# Substitutions in a minibinder against a DUF7674 protein

The target was the DUF7674 domain-containing protein from Elizabethkingia meningoseptica.

Target sequence: MMHDKMVKINKKVATEYLKIFYPTIRTEITQLSTGNNFAGIMQAIINHMKLLLKESGVSIISYHMKSMEWLYRNGNSYIKDMIENLFIRSFESLKKLCEHQQWETLYQYIPVKFQEIHLEQIRQDELIINKG

Starting binder, a 68-residue minibinder: MSNSDDDKRRERVKKDIRKIISRLEKSEEAIIEKIENETDDDDKEDWKELLEFHKEMKEEFKEILDEI

This is the structural model for those sequences.
């Protein structure tokens, strides 16, 4: 009859979604998509956010975090893995670009679910280091 | 207002929110076109869900703008 949330967003729809929400880098996303390089698309988005932090205030980041959170919630396992392993992993490099107060402000725009994932990544990294 | 620095920060935030709303308004037509041209039923449903999220996000930013 009626499907619940039947089909999670696939790579094709996610790519077109990202072009809509990141119009400034649409040409780069298109080129990477032609090469079937979704990991490269995620890296292009991360680089764009780093540029925004250098050139603009942190408030525009709220918009991009909401966009990425929606994609995470509705994406298939491949999309979720890419966001976790590339986008969320990049938060440490974003932090390095921020002064302390700027980072504190930016962190408030990070969705709670992404904060939880990031903290778990840090905990797991610390366990790996300590096994040595 | 207690000082002009607070006024400047508030106006900067308002400017950013207006820019976000403008982007959402311009992109709505692109999403509608994706819905109209999509041949895969599951992908079409994904585009419709995006349109609803897009409208909800636009309304959320409009409410924030009115409150500041």
């Amino acid at each position: 009859m009626m499907h619940d949330k039947m089909v999670k967003i696939n790579k094709k729809v996610a790519t077109e979604y990202l072009k809509i929400f990141y119009p400034t880098i649409r040409t780069e996303i298109t080129q990477l998509s032609t090469g079937n390089n979704f990991a490269g698309i995620m890296q292009a988005i991360i680089n764009h956010m780093k540029l925004l932090l250098k050139e603009s205030g942190v408030s525009i980041i709220s918009y991009h975090m909401k966009s990425m959170e929606w994609l995470y919630r509705n994406g298939n396992s491949y999309i979720k893995d890419m966001i976790e392993n590339l986008f969320i992993r990049s938060f440490e490099s974003l932090k390095k670009l921020c002064e302390h107060q700027q980072w504190e402000t930016l962190y408030q725009y990070i969705p709670v679910k992404f904060q939880e994932i990031h903290l778990e990544q840090i905990r797991q990294d610390e366990l790996i280091i300590n096994k040595g | 207002m207690s000082n002009s620095d607070d006024d400047k920060r508030r106006e900067r935030v308002k400017k950013d929110i207006r820019k976000i709303i403008s982007r959402l308004e311009k992109s709505e037509e692109a999403i509608i076109e994706k819905i109209e041209n999509e041949t895969d039923d599951d992908d079409k449903e994904d585009w419709k869900e995006l349109l609803e999220f897009h409208k909800e996000m636009k309304e959320e930013f409009k409410e924030i703008l009115d409150e500041i």

All structures were computed, and each effect came from comparing predicted interfaces, so nothing here was measured.

## Round 1: D46E/L50K/F53M/E60K

With D46E/L50K/F53M/E60K, predicted affinity fell sharply, and the starting design remained the incumbent. All four positions lay on the binder's second helix. D46 had rested against target I9, L50 against target Y17 and W70, and F53 against W70, while E60 had formed a salt bridge with target K66.

The variant could not be placed reliably, so its contacts were unknown. A lysine at 50 would bring charge to an aromatic patch, and one at 60 would face another positive charge. Either could have hurt, but the round did not separate the four substitutions.

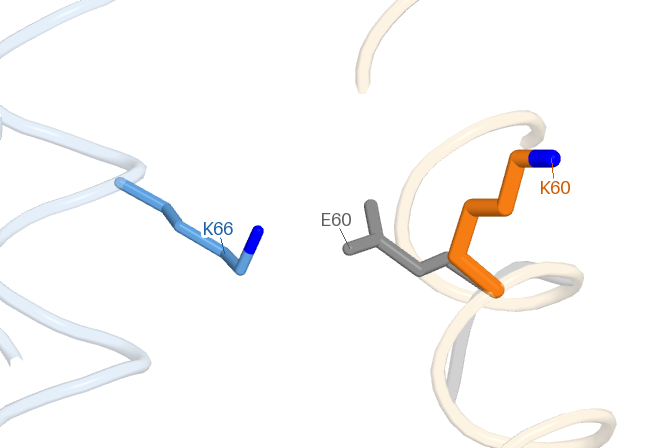
E60K near target K66, with the variant laid onto the earlier design's pose, the old side chain gray, the new one orange and the target's residues blue. Throughout, dashed lines are the polar contacts of just the one model drawn; a bond that most other predictions lack is treated as absent in the text.

## Round 2: L24N

L24N was predicted to be harmful and was not kept. On the binder's first helix, L24 had lain against the rings of target F21 and Y63. No dependable pose emerged with asparagine. Its polar amide is a poor substitute for leucine's hydrocarbon surface and is less comfortable in a helix, either of which might have accounted for the loss.

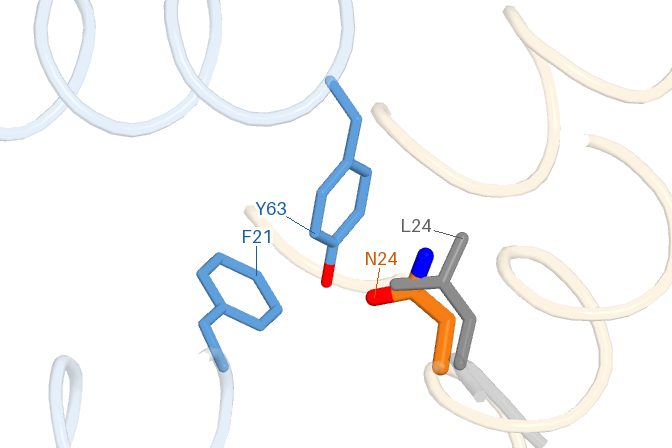
L24N with target F21 and Y63.

## Round 3: F53I

F53I came out behind the incumbent in the prediction. The phenylalanine, on the second helix, had leaned on target W70, and the variant's placement was uncertain. Isoleucine is also hydrophobic, but it is shorter and branches close to the backbone. Hydrophobicity alone therefore seemed insufficient here, perhaps because a flat ring covers the face of a tryptophan better.

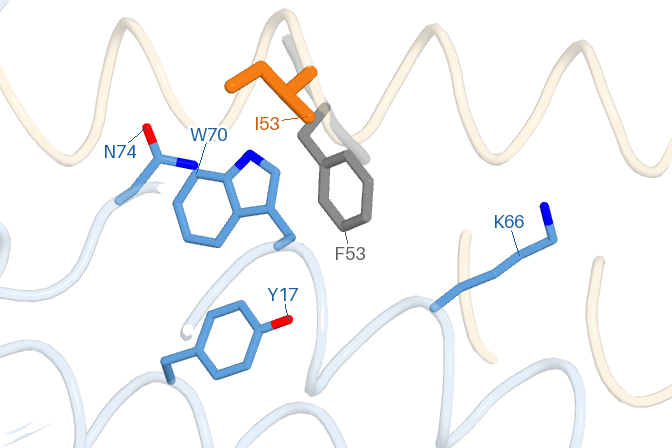
F53I laid onto the earlier design's pose, with target Y17, K66, W70 and N74.

## Round 4: I20V/L24M/I31M/D43L

The combination I20V/L24M/I31M/D43L was expected to reduce affinity and was set aside. On the first helix, binder I20 had contacted target I60 and Y63, L24 had contacted target F21 and Y63, and I31 had only grazed the target's own I20. On the second helix, D43 had made a hydrogen bond to target N10 and a salt bridge to K12, and had touched V13.

Leucine at 43 could make neither polar interaction, while the other substitutions reshaped hydrophobic side chains. Without a trustworthy pose, the decline could not be pinned on any one of them.

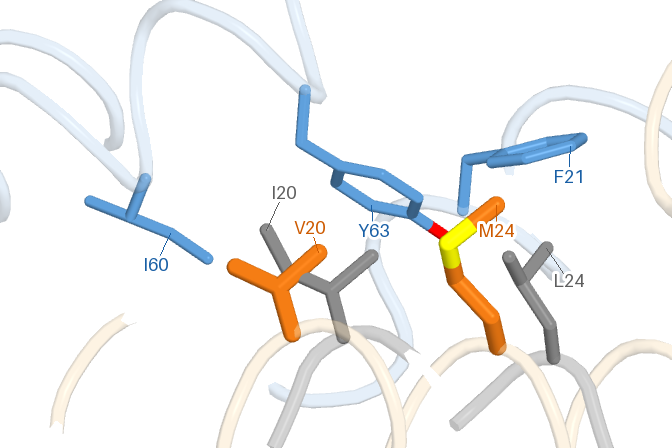
I20V and L24M with target F21, I60 and Y63.

## Round 5: L50N

L50N was predicted to be strongly deleterious, and the incumbent stood. L50, midway along the second helix, had sat against target Y17 and W70. The model found no convincing arrangement for the variant. A short polar side chain would probably cover those rings poorly and give up its contact with water for little return. This substitution also showed that a change at 50 alone could cause a large predicted loss.

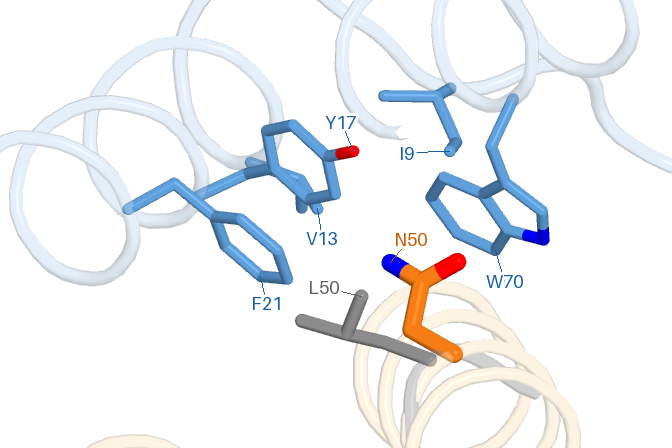
L50N laid onto the earlier design's pose, with target I9, V13, Y17, F21 and W70.

## Round 6: L50W

Predicted affinity fell with L50W, which was discarded. Leucine's contacts with target Y17 and W70 again gave way to an unresolved pose. Tryptophan preserved hydrophobic character and cost less than asparagine had, but it may have been too bulky for the space beside the two rings. The site appeared to select for size as well as for nonpolar surface.

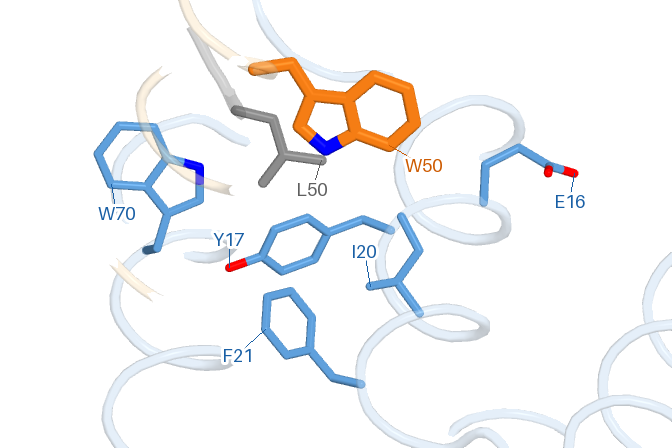
L50W with target E16, Y17, I20, F21 and W70.

## Round 7: E38Q

E38Q was expected to reduce affinity, so glutamate stayed. E38, in the loop joining the binder's helices, had formed a salt bridge with target K12. Glutamine has nearly the same shape but no charge, which suggested that attraction to the lysine mattered. The variant's pose was too uncertain to confirm this.

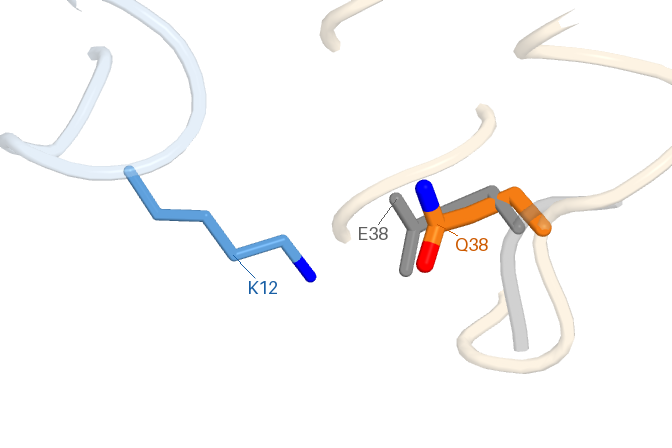
E38Q laid onto the earlier design's pose, with target K12.

## Round 8: I20V

I20V on its own was predicted to be neutral and did not replace the incumbent. Valine on the first helix kept isoleucine's contacts with target I60 and Y63 and also touched S59. Elsewhere, binder L50 reached target F21, while binder D16 lost its hydrogen bond to S59 and binder F61 moved off K66.

The slightly smaller branched side chain apparently served as well as the original. The loss in round 4 therefore probably involved the other substitutions, alone or in combination.

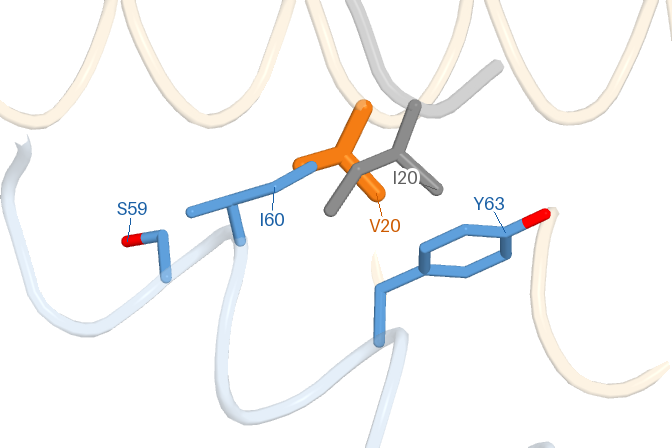
Binder I20V with target S59, I60 and Y63.

## Round 9: F53K

F53K was predicted to be harmful and was dropped. Phenylalanine's contact with target W70 had no clear counterpart, since the variant could not be positioned with confidence. Lysine can lie along an aromatic ring, but it is flexible and would have brought a positive charge near target K66 and R73. Like isoleucine, it lacked a ring, the simplest explanation that fitted both results.

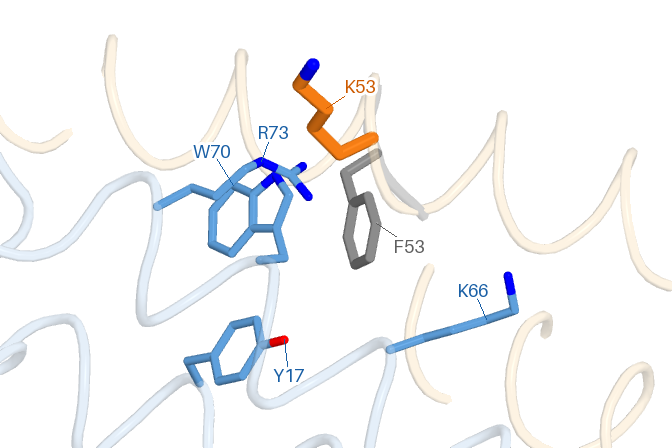
F53K laid onto the earlier design's pose, with target Y17, K66, W70 and R73.

## Round 10: E29A

With E29A, predicted affinity rose greatly, and the variant became the incumbent. Neither glutamate nor alanine at this first-helix position made a steady contact with the target. The new contacts appeared on the second helix, where binder E49 settled against target W70, and binder H54 both touched target Y17 and formed a hydrogen bond with it.

The effect was presumably indirect. Alanine favors helices, and removing a charge from a glutamate-rich stretch may have steadied the binder's fold. The contacts did not establish a mechanism.

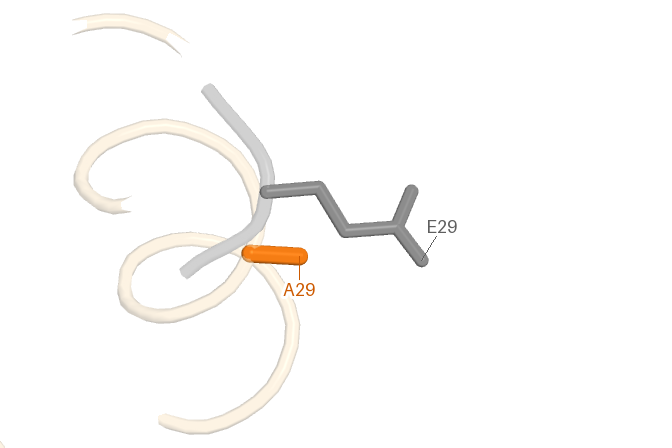
E29A, with no target residue close enough to be drawn.

## Round 11: E38Y

E38Y came out far behind the new incumbent in the prediction and was not adopted. The loop glutamate had been paired with target K12, and the tyrosine variant yielded no reliable pose. Both replacements tried at 38 had removed the negative charge. The steeper drop with tyrosine may have reflected the added difficulty of fitting a large ring into the turn between the helices.

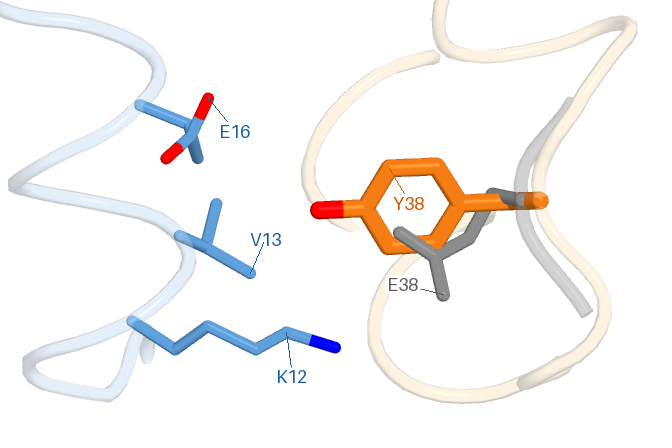
E38Y laid onto the earlier design's pose, with target K12, V13 and E16.

## Round 12: D46S

D46S was predicted to be beneficial and joined E29A in the incumbent. On the second helix, aspartate had rested against target I9. Serine touched target V13 instead, and neighboring binder E45 gained a contact with target V7. These target side chains are all nonpolar and offer a carboxylate no partner. A small, uncharged residue plausibly cost less to tuck among them and let the helix settle more closely.

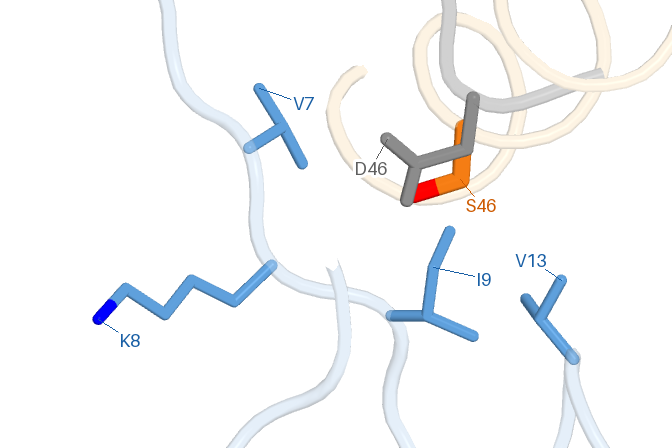
D46S with target V7, K8, I9 and V13.

## Round 13: L50M

Predicted affinity fell with L50M, and leucine was retained. Methionine still met target Y17 and W70, as leucine had, but binder E49 lost its contact with W70. Even a hydrophobic residue of similar size was thus an imperfect replacement. Together with asparagine and tryptophan, the result suggested that leucine's compact, branched shape suited this spot particularly well.

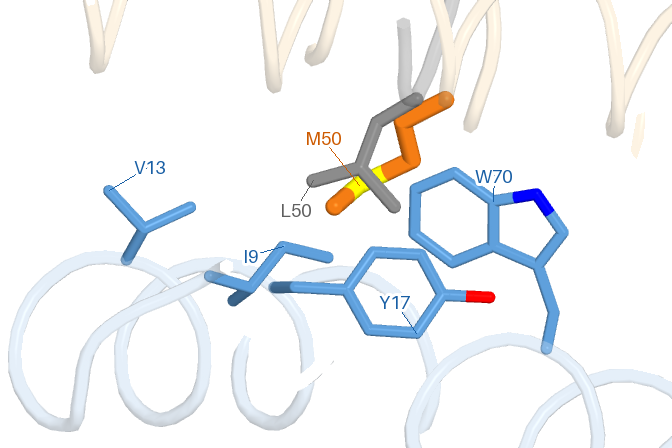
L50M with target I9, V13, Y17 and W70.

## Round 14: R23D/E25L/S27I/F61Y

R23D/E25L/S27I/F61Y was expected to enhance affinity, and all four substitutions were carried forward. On the first helix, S27 had only brushed target I20, whereas isoleucine lay against both I20 and F21 of the target. D23 made fuller contact with target Y63 than arginine had, and position 25 had no steady contact before or after. On the second helix, Y61 kept phenylalanine's contacts with target Y63 and K66.

Elsewhere, binder I20 gained a contact with target S59, and binder D16 lost its hydrogen bond to that serine. Target K66 lost its contact with binder F53 and its salt bridge with binder E60. Added nonpolar coverage at 27 was a plausible source of the gain, but no variant isolated it.

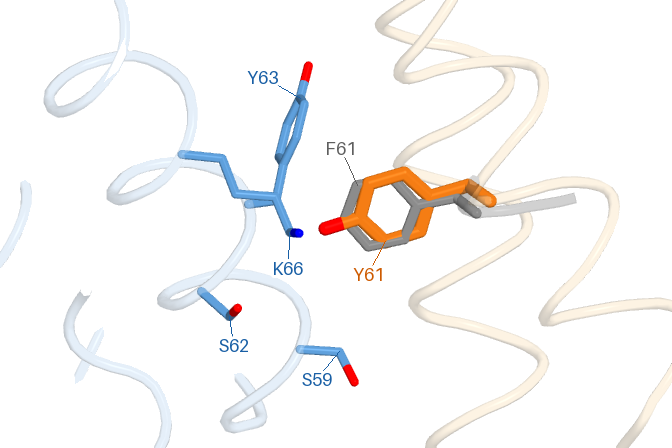
F61Y with target S59, S62, Y63 and K66.

## Round 15: D43S

D43S was predicted to be harmless, though no better, and the incumbent kept its aspartate. Near the start of the second helix, D43 had made a hydrogen bond to target N10, a salt bridge to K12 and a contact with V13. Serine merely skimmed V13, and binder E38 also lost its salt bridge to K12.

The contacts did not explain why so much could go at so little cost, although water may compensate for exposed polar pairs. The result also cautioned against attributing the losses at 38 solely to that salt bridge.

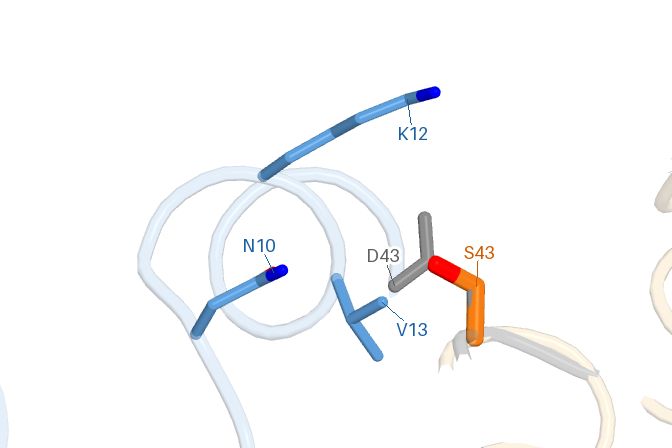
D43S with target N10, K12 and V13.

## Round 16: I27W/E45D/F53L/Y61S

With I27W/E45D/F53L/Y61S, predicted affinity dropped steeply, leaving the incumbent in place. On the first helix, W27 kept the contacts with target I20 and F21 and added a hydrogen bond to the backbone of target I20. On the second, D45 scarcely reached target V7, which glutamate had contacted, and L53 held target W70 but lost S67. S61 traded tyrosine's packing against target Y63 and K66 for a hydrogen bond to Y63.

Binder D16 regained its hydrogen bond to target S59 but left I60, while binder I20 left S59 and D23 left Y63. The new hydrogen bonds apparently did not make up for the lost packing, though no single substitution could be blamed.

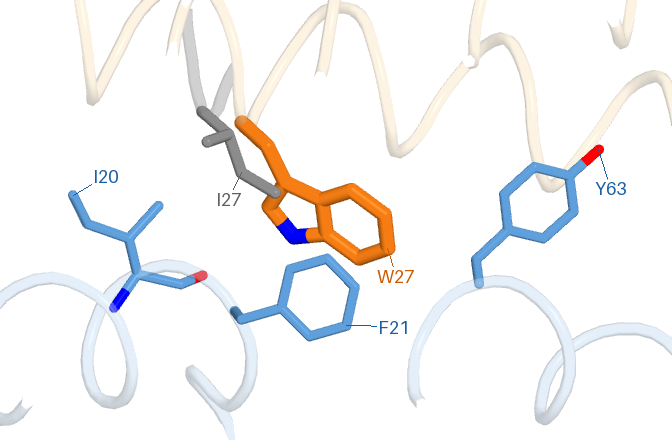
I27W with target I20, F21 and Y63.

## The best design

The incumbent from round 14 was the best overall. It carried R23D/E25L/S27I/E29A/D46S/F61Y, had a confidently modelled interface and came out far ahead of the starting design in the prediction.

Final sequence: MSNSDDDKRRERVKKDIRKIISDLLKIEAAIIEKIENETDDDDKESWKELLEFHKEMKEEYKEILDEI

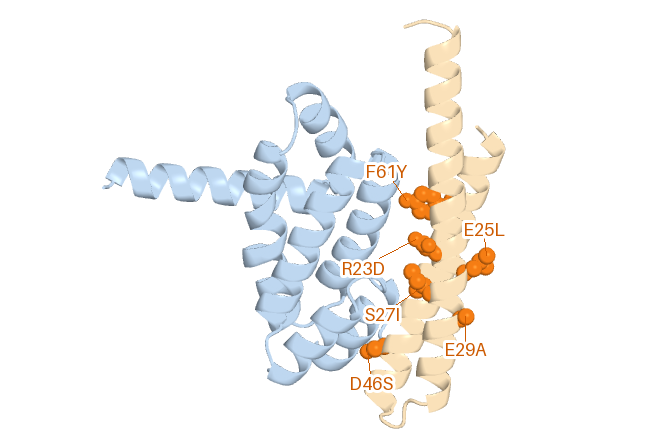
The whole final complex, with the target pale blue, the binder pale orange and the side chains that differ from the start as orange spheres.

## What this target wants from a binder

The predictions favored well-fitted nonpolar coverage of the target's aromatic residues. Against target Y17 and W70, they preferred leucine at binder 50 to polar, bulkier or more flexible replacements, and phenylalanine at 53 to isoleucine or lysine. Against target Y63, they preferred leucine to asparagine at 24 and accepted isoleucine or valine at 20.

The best model also placed binder I27 on target I20 and F21, and M57 and Y61 on target Y63 and K66. Binder W47 spanned target V13, E16, Y17 and I20, and H54 formed a hydrogen bond with Y17. None of these positions was tested alone.

Around the edge, the predictions favored glutamate at 38 near target K12 and a small, uncharged serine at 46 beside target V13, while 43 tolerated losing its charge. Away from the interface, alanine at 29 gave the largest predicted gain. They argued against putting polar residues on the aromatic patches, placing a neutral or bulky residue at 38, and giving up broad packing for extra hydrogen bonds.